# Designing a minibinder against the Actinomycetes ubiquinone/menaquinone biosynthesis C-methylase UbiE

Target sequence: MNSQAVRAQQITEWTLCAGAWREYRANFVEPSRPITETMLRLADLRPGERVLDLACGVGNPALDAAARVGADGHVLGLDLVEAMVDGARAVAAEAGVRNVEFRTIPDERTLGVPDATFDAATCRAGLQYMPDRAGAMEAVLRALRPGGRFVAMTLGSAERCMPFQLTNGIVSRHVPLPAKAPDDDSGPVGLSSLKELVHLFGEAGFVDLRTEVFEAPIFEAADPASAWEFFARTAGPFIPLLESLPEPTRQAIHEDAVRTFGAAFPDGPVRPTGEVLVVCGRRPD

Starting binder: MDKEEFVEEFKKNFGEEEFKEFVDKILKNLADAVKEGDLDAYVEAKKAVYRPYFKFLEKNKDNLELAKEFFFALHKFMKDVEYEALEEKEKKQ

The predicted pose of the binder on its target:
């Protein structure tokens, strides 16, 4: 599948779930705070700086970056998906955050910003979905001032990320699916090796690479049914499939999800963790 | 499973008339939804594309590997239709 088809498909799938990602921000923004804190610390954000947030979604971490740089600084969030950008704008307006702007872009290589404008850039869980990762890295490098920093975060493999381990198990027990499509390298764990992420930074020309690998909560839901609802509403590629399920199969999956999440989290909220990969690089002088 | 094998398995399990309907109606509806940018129609069309898989799974419970191969081929066929529709949309714009 060529890059244009992958982008178009990503736009459609993320549009289907953008409303849910906005609605369920409380389920991932605060619970995954350690991820945001790590990214923004490595970005070394200073008051007054300009920040570019690539694949901004519904404004995480763009809004936290905006707080970090303060009223004299500025954050520009970019995303392929208009519905995500609209959601981010709505969230920013509701929160009274004024030093942030959100725009759509036609592809990950075409950011529509002047060269050497930004002090720092972030990309949280975005690169793994991009068909031209090298082109995205080059575009970010050009947007940064010499000495500017880029921090990217991706997830480890599916078996190292409890949300996907559990949901893949649940779905596969009731719908026999192949492990992966042979022509689809994109997805939530599509860039799941620290070595690969570091290589991507090095090939693009970033220097002084710093890395962190750690376990962090990925989302939190009050109970097992809520955890399944979060997945079912936010997993854009799965929405048409899940909606097409025969009613007995849909019910069986829901009951399995309640049992599975309940067994994994018997004493509290559902708060699955995953392996988080973070790399920070600097545009050379 | 390649495209020719998928067509053969589809026809074997559902017959030629159902395959003709799949191509002429279900896949056409998907292509039209993509070209028109109609998200609701897109979701309904994709749900209809997945229906043969669930029927196939019912008929082939004893061979789950074949069911996985059928799903994979169906999914690829669907994505090829989406890609072609996007190319047509771009040429007209």
């Amino acid at each position: 599948m060529n890059s244009q088809a992958v982008r178009a498909q990503q736009i459609t799938e993320w549009t289907l779930c953008a409303g849910a990602w906005r609605e369920y921000r409380a389920n991932f923004v605060e619970p995954s705070r350690p991820i945001t804190e790590t990214m923004l610390r490595l970005a070394d954000l200073r008051p007054g700086e300009r920040v570019l947030d690539l694949a901004c979604g519904v404004g995480n971490p763009a809004l936290d970056a905006a707080a970090r740089v303060g009223a004299d600084g500025h954050v520009l969030g970019l995303d392929l998906v208009e519905a995500m950008v609209d959601g981010a704008r709505a969230v920013a307006a509701e929160a009274g955050v004024r030093n942030v702007e959100f725009r759509t872009i036609p592809d990950e290589r075409t950011l529509g910003v002047p060269d050497a404008t930004f002090d720092a850039a972030t990309c949280r869980a975005g690169l793994q979905y991009m068909p031209d990762r090298a082109g995205a890295m080059e575009a970010v490098l050009r947007a940064l001032r010499p000495g500017g920093r880029f921090v990217a975060m991706t997830l480890g493999s599916a078996e190292r990320c409890m949300p996907f381990q559990l949901t893949n198990g649940i779905v596969s027990r009731h719908v026999p699916l192949p492990a992966k499509a042979p022509d689809d390298d994109s997805g939530p764990v599509g860039l799941s090796s620290l070595k690969e992420l570091v290589h991507l930074f090095g090939e693009a020309g970033f220097v002084d690479l710093r890395t962190e690998v750690f376990e962090a909560p990925i989302f939190e839901a009050a109970d097992p049914a809520s955890a399944w609802e979060f997945f079912a509403r936010t997993a854009g590629p799965f929405i048409p499939l899940l909606e097409s399920l025969p009613e007995p199969t849909r019910q069986a999956i829901h009951e399995d999800a309640v049992r599975t999440f309940g067994a994994a989290f018997p004493d509290g909220p559902v708060r699955p963790t995953g392996e988080v990969l973070v790399v920070c690089g600097r545009r050379p002088d | 499973m390649d495209k020719e094998e998928f067509v053969e398995e589809f026809k074997k399990n559902f017959g030629e008339e159902e395959f003709k309907e799949f191509v002429d109606k279900i896949l056409k509806n998907l292509a039209d939804a993509v070209k028109e940018g109609d998200l609701d129609a897109y979701v309904e069309a994709k749900k209809a594309v997945y229906r043969p898989y669930f029927k196939f799974l019912e008929k082939n419970k004893d061979n789950l590997e074949l069911a996985k191969e059928f799903f994979f081929a169906l999914h690829k066929f669907m994505k090829d239709v989406e890609y072609e529709a996007l190319e047509e949309k771009e040429k007209k714009q």

All structures and binding changes described here are computed predictions, not experimental observations.

## Round 1: threonine in place of Tyr42, glutamine in place of Tyr83

Problem: Can smaller polar side chains replace these tyrosines in binder helices 3 and 4?

Solution: The calculation strongly disfavors the pair. Tyr42 rests on target Thr12, while Tyr83 touches target Ala5 and hydrogen-bonds to Asn2. The variant has no reliable pose, so lost ring packing is only a possible cause.

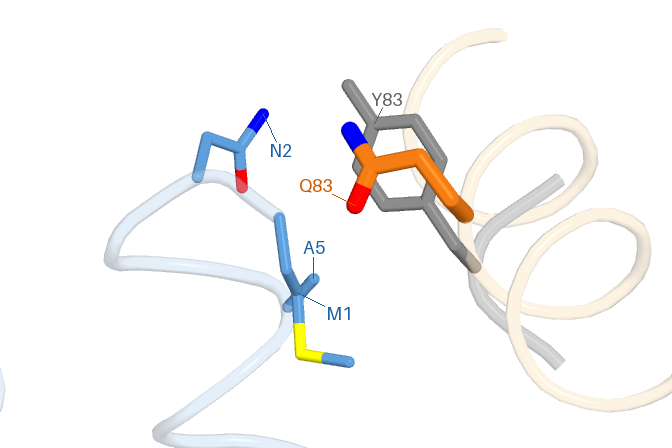
Glutamine in place of Tyr83 near target Asn2 and Ala5, with the old side chain gray, the new one orange and target residues blue. The close-ups each come from a single predicted structure, whose polar contacts are dashed; the description keeps to bonds found in a majority of the models.

## Round 2: glutamine in place of Lys68, tyrosine in place of Phe71

Problem: What follows from these mutations in binder helix 4?

Solution: A large predicted loss. Both original residues lie against target Leu177 and Pro178. This nonpolar loop may suit an added hydroxyl poorly, but the variant cannot be placed with confidence.

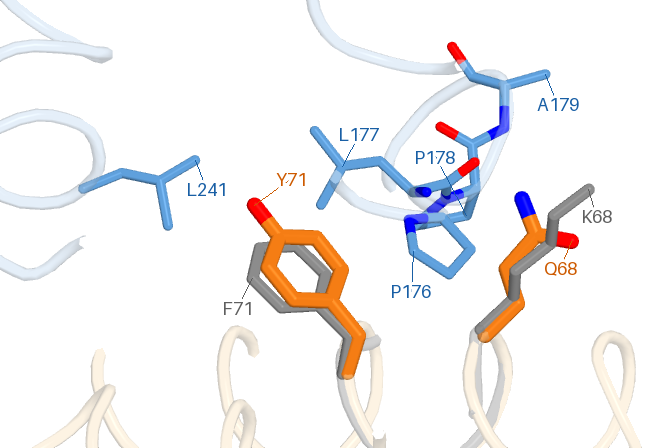
Both mutations near target Pro176 to Ala179, with the variant laid onto the earlier pose.

## Round 3: asparagine in place of Phe71, methionine in place of Phe72

Problem: How does the binder fare without these neighboring rings?

Solution: It is a far poorer predicted binder. Both phenylalanines cover target Pro178, and aromatic rings generally pack well against proline. The new pose is too uncertain to show what replaces that packing.

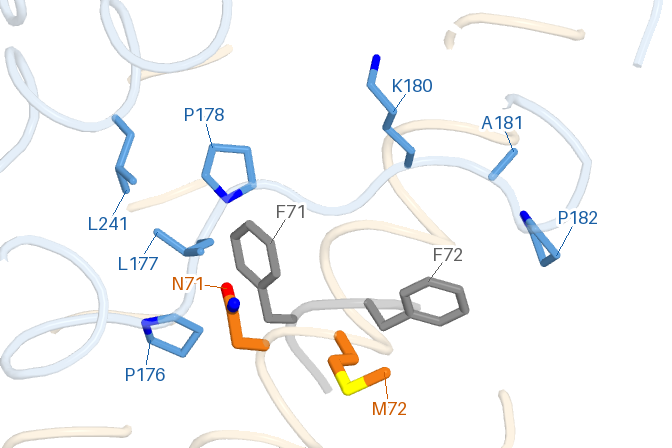
Asparagine in place of Phe71 and methionine in place of Phe72 near target Leu177, Pro178 and Pro182.

## Round 4: leucine in place of Val43, isoleucine in place of Leu86

Problem: What does reshaping these aliphatic side chains do?

Solution: It is predicted to improve binding. Leu43 keeps target Leu16 and also reaches Pro240, while Ile86 keeps target Ala8 and adds Ala5. Binder Lys46 gains a salt bridge with target Glu13. Fuller packing may explain the gain, though neither mutation is tested alone. This becomes the current lead.

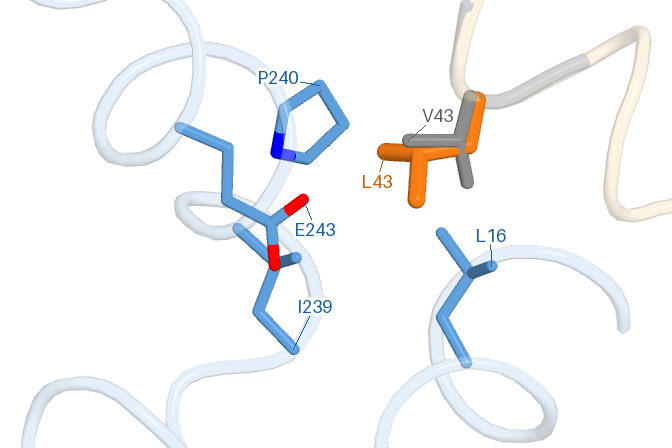
Leucine in place of Val43 near target Leu16 and Pro240.

## Round 5: phenylalanine in place of Tyr50, leucine in place of Phe72

Problem: What happens when one position loses a hydroxyl and another its ring?

Solution: The change is expected to hurt. Phe50 retains target Pro240 and Leu241 and adds Ser244, but Leu72 only grazes the loop where phenylalanine covered target Pro178 and Pro182. That thinner packing may contribute, as may binder Tyr53 losing its hydrogen bond to the target backbone.

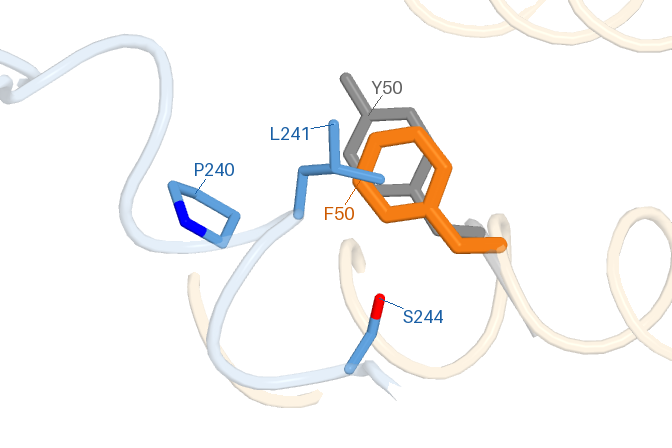
Phenylalanine in place of Tyr50 near target Pro240, Leu241 and Ser244.

## Round 6: leucine in place of Tyr42, tryptophan in place of Ile86

Problem: How does shifting bulk from helix 3 to helix 4 affect the binder?

Solution: Predicted binding is essentially unchanged. Leu42 keeps target Thr12 but loses Leu16, and Trp86 keeps target Ala8 but loses Ala5. The contacts do not explain why these losses cost so little. The current lead stays.

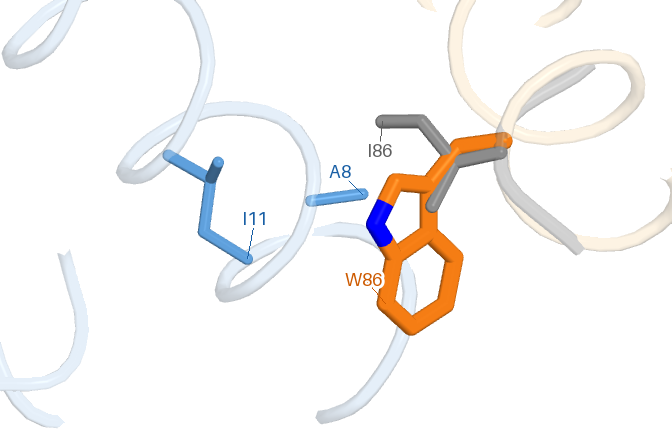
Tryptophan in place of Ile86 near target Ala8 and Ile11, with the old binder laid onto the new pose.

## Round 7: isoleucine in place of Lys46, arginine in place of Lys68

Problem: What comes of replacing these binder lysines?

Solution: The pair is predicted to impair binding greatly. Ile46 still touches target Pro240 but cannot form the salt bridge with Glu13. Arg68 merely brushes target Pro176, whereas lysine lay along Pro176 to Pro178, so its charge alone seems no substitute for that fit.

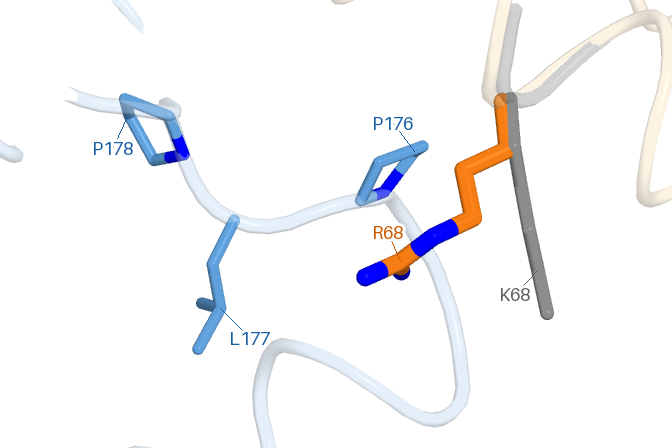
Arginine in place of Lys68 near target Pro176, Leu177 and Pro178.

## Round 8: tryptophan in place of Tyr42, glutamine in place of His75

Problem: What do a larger ring in helix 3 and an amide in helix 4 bring?

Solution: A predicted gain. Trp42 keeps target Thr12 and trades Leu16 for Pro240, plausibly bridging two target helices. His75 touched target Pro182 and hydrogen-bonded to Asp183; Gln75 instead lies on Pro178 and bonds to the Ala179 backbone. Salt bridges to target Glu13 and Asp183 disappear, suggesting they are dispensable. Both mutations enter the current lead.

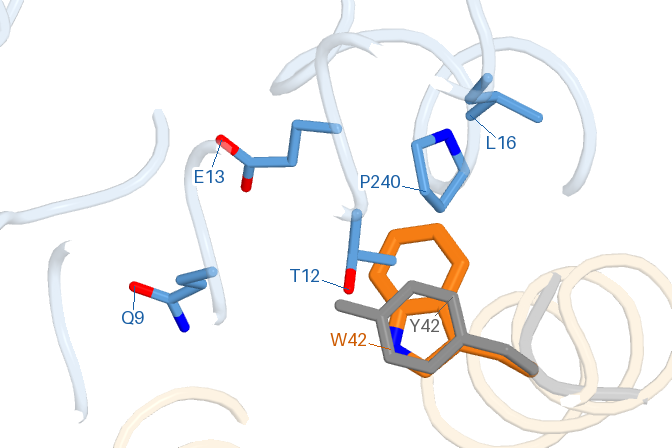
Tryptophan in place of Tyr42 near target Thr12, Leu16 and Pro240.

## Round 9: glycine in place of Phe72, phenylalanine in place of Tyr83

Problem: How does trimming both helix 4 aromatics play out?

Solution: The variant is strongly disfavored by the calculation. Phe83 extends from target Ala5 to Met1, Gln9 and Ala181, but Gly72 loses target Pro176 and makes no lasting contact. Glycine also tends to destabilize helices, making it the likelier cause.

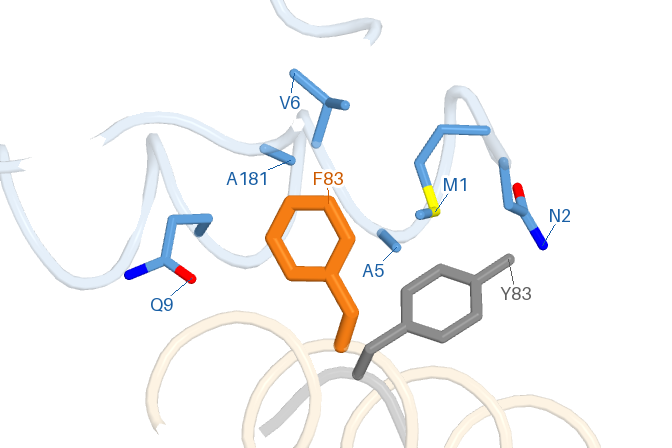
Phenylalanine in place of Tyr83 near target Met1, Ala5, Gln9 and Ala181.

## Round 10: methionine in place of Leu43, asparagine in place of Glu90

Problem: What results from lengthening one side chain and shortening another?

Solution: The predicted loss is large. Met43 adds target Ile239 and Glu243, but binder Lys47 loses target Pro240, and Asn90 hardly reaches target Gln4, which glutamate packed against. Touching more residues need not mean fitting better.

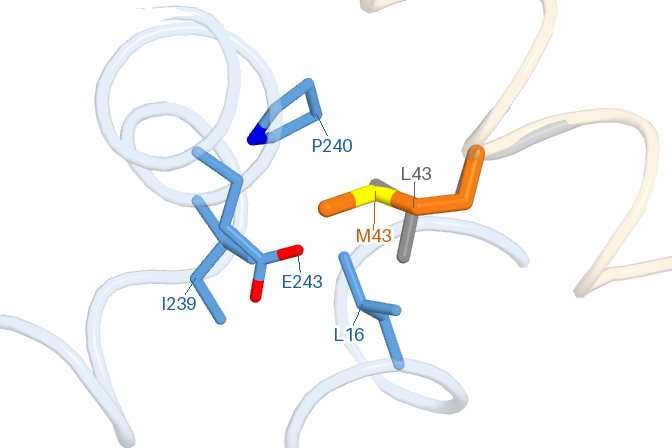
Methionine in place of Leu43 near target Leu16, Ile239, Pro240 and Glu243.

## Round 11: asparagine in place of Leu39, methionine in place of Ile86

Problem: How do these mutations facing the target's N-terminal helix fare?

Solution: They are expected to hurt. Polar Asn39 only skims target Thr15 and Leu16, where leucine packed, and Met86 loses target Ala5. New hydrogen bonds from binder Lys79 and Tyr83 apparently fail to repay the lost nonpolar contact.

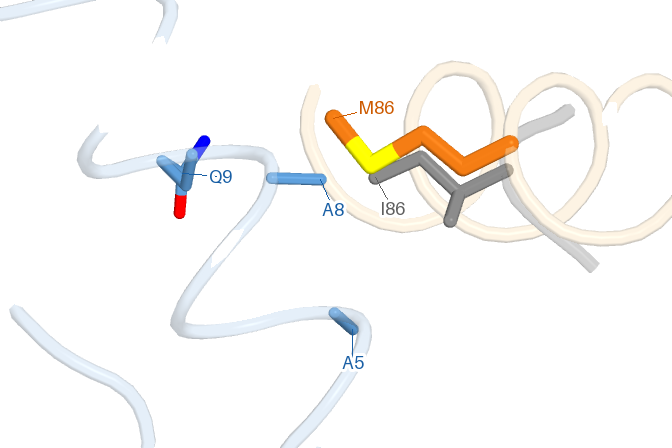
Methionine in place of Ile86 near target Ala5, Ala8 and Gln9.

## Round 12: arginine in place of Lys79, phenylalanine in place of Tyr83

Problem: What do these conservative helix 4 mutations do together?

Solution: They give a better predicted binder. Lys79 scarcely met target Gln9, whereas the longer Arg79 settles on target Ala181. Phe83 keeps target Ala5 and adds Asn2. Its presence here further implicates glycine in round 9, though credit for this gain cannot be divided. The pair joins the current lead.

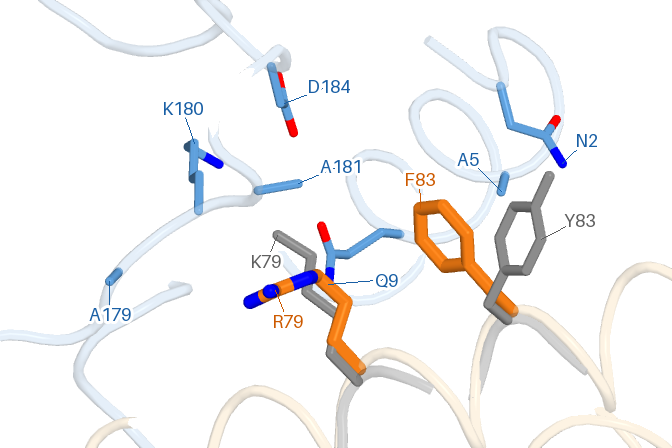
Arginine in place of Lys79 and phenylalanine in place of Tyr83 near target Asn2, Ala5 and Ala181.

## Round 13: isoleucine in place of Leu43, arginine in place of Lys47

Problem: Are these similar side chains interchangeable in helix 3?

Solution: Together they are predicted to impair binding severely. Leu43 spans target Leu16 and Pro240, while Lys47 lies on target Pro240 and Ser244 and forms a salt bridge with Glu243. Shape may matter here, but no trustworthy pose emerges.

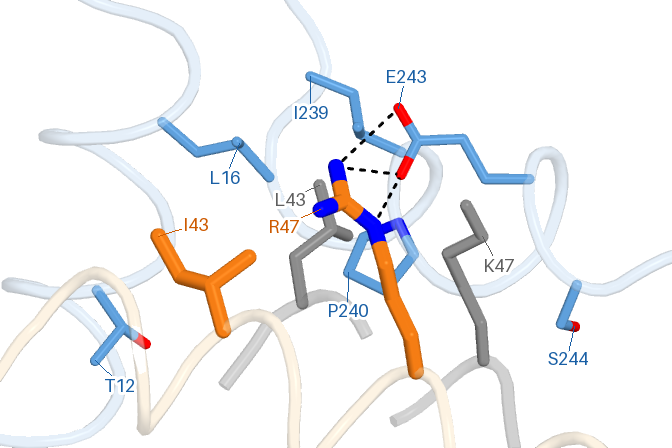
Isoleucine in place of Leu43 and arginine in place of Lys47 near target Leu16, Pro240 and Glu243.

## Round 14: asparagine in place of Trp42, methionine in place of Phe71

Problem: What happens when each helix gives up a ring?

Solution: The variant is a much poorer predicted binder. Asn42 loses target Pro240 and only brushes Thr12. Met71 moves to target Pro178, leaving Pro176 and Leu241. Both rings linked separate target segments, which their replacements seem unable to do.

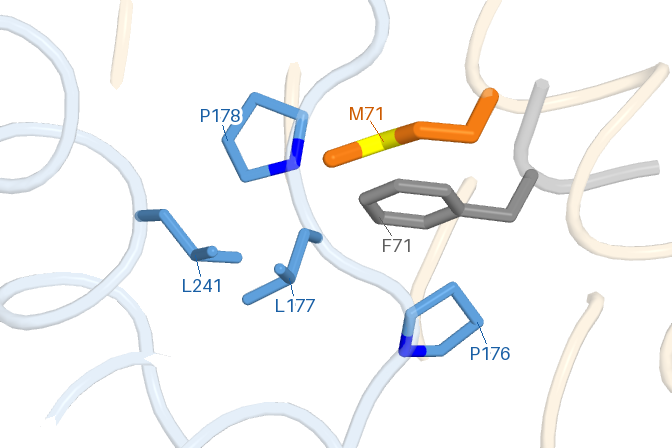
Methionine in place of Phe71 near target Pro176, Pro178 and Leu241.

## Round 15: methionine in place of Leu39, arginine in place of Lys47

Problem: How does Arg47 fare with a different partner mutation?

Solution: It again accompanies a large predicted loss. The pose is unreliable, leaving unknown the fate of the contacts with target Thr15, Leu16 and Glu243. The repeat casts suspicion on arginine without isolating it.

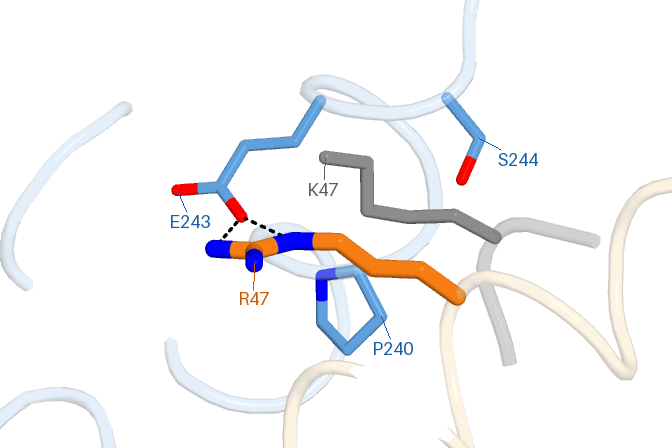
Arginine in place of Lys47 near target Pro240, Glu243 and Ser244.

## Round 16: leucine in place of Lys68, tryptophan in place of Phe72

Problem: What does more hydrophobic bulk do beside the target loop?

Solution: It is expected to hurt greatly. Leu68 packs against target Pro176 more fully than lysine, but Trp72 leaves Pro176 and Ala179 for Pro182. Binder Phe71 also loses target Pro176 and Leu241, suggesting that the bulk displaces it.

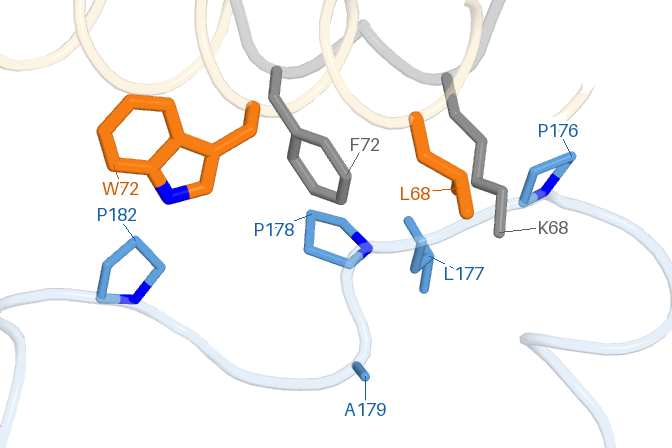
Leucine in place of Lys68 and tryptophan in place of Phe72 near target Pro176, Ala179 and Pro182.

## Round 17: lysine in place of Gln75, lysine in place of Arg79

Problem: How do lysines serve at these helix 4 positions?

Solution: The calculation heavily disfavors them. Lys75 makes no steady contact, giving up target Pro178 and the Ala179 backbone bond, and Lys79 loses target Ala181. Binder Phe71 and Phe72 both leave target Pro176, suggesting a looser hold on the whole loop.

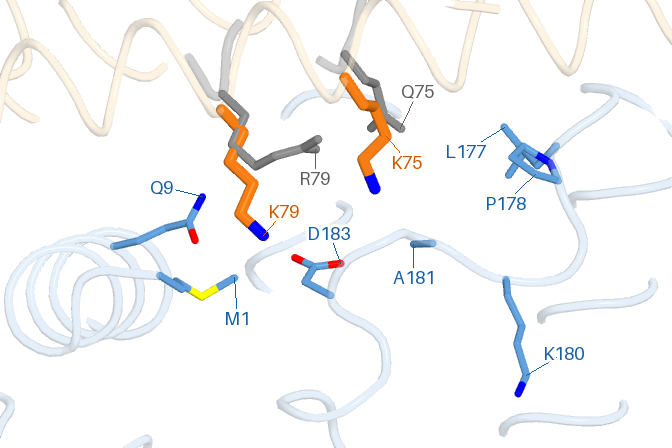
Lysine in place of both Gln75 and Arg79 near target Pro178, Ala181 and Asp183.

## What this target wants from a binder

The best design combines rounds 4, 8 and 12 and is a far better predicted binder than the start, with a confidently modelled interface.

Final binder: MDKEEFVEEFKKNFGEEEFKEFVDKILKNLADAVKEGDLDAWLEAKKAVYRPYFKFLEKNKDNLELAKEFFFALQKFMRDVEFEAIEEKEKKQ

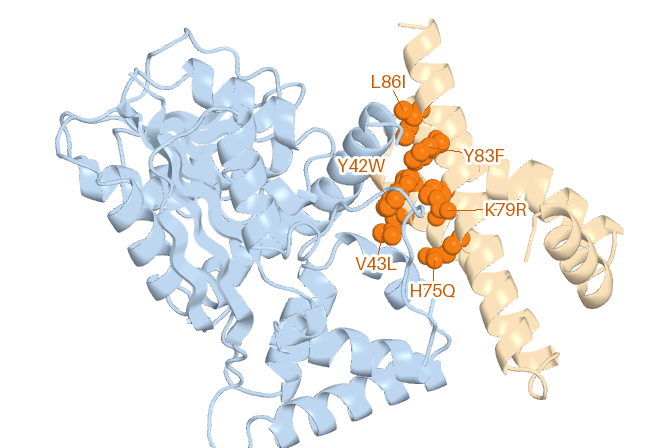
The final complex, with the target pale blue, the binder pale orange and side chains that differ from the start as orange spheres.

The predictions favor close, largely nonpolar packing, though paired mutations leave each position's preference an inference. In binder helix 3, they favor leucines at 39 and 43 against target Leu16, tryptophan at 42 between Thr12 and Pro240, and lysine at 47 beside Glu243. Binder Tyr50, Tyr53 and Phe54 provide aromatic cover around target Pro240, Leu245 and Pro176.

In binder helix 4, they favor phenylalanines at 71 and 72 against target Pro176, glutamine at 75 for the Ala179 backbone, and arginine at 79 on Ala181. Binder Phe83, Ile86 and Glu90 line the target's N-terminal end, from Asn2 to Ala8.

The calculation disfavors variants with small polar residues at binder positions 39 or 42, arginine at 47, lysine at 75, or any tested replacement of Lys68, Phe71 or Phe72.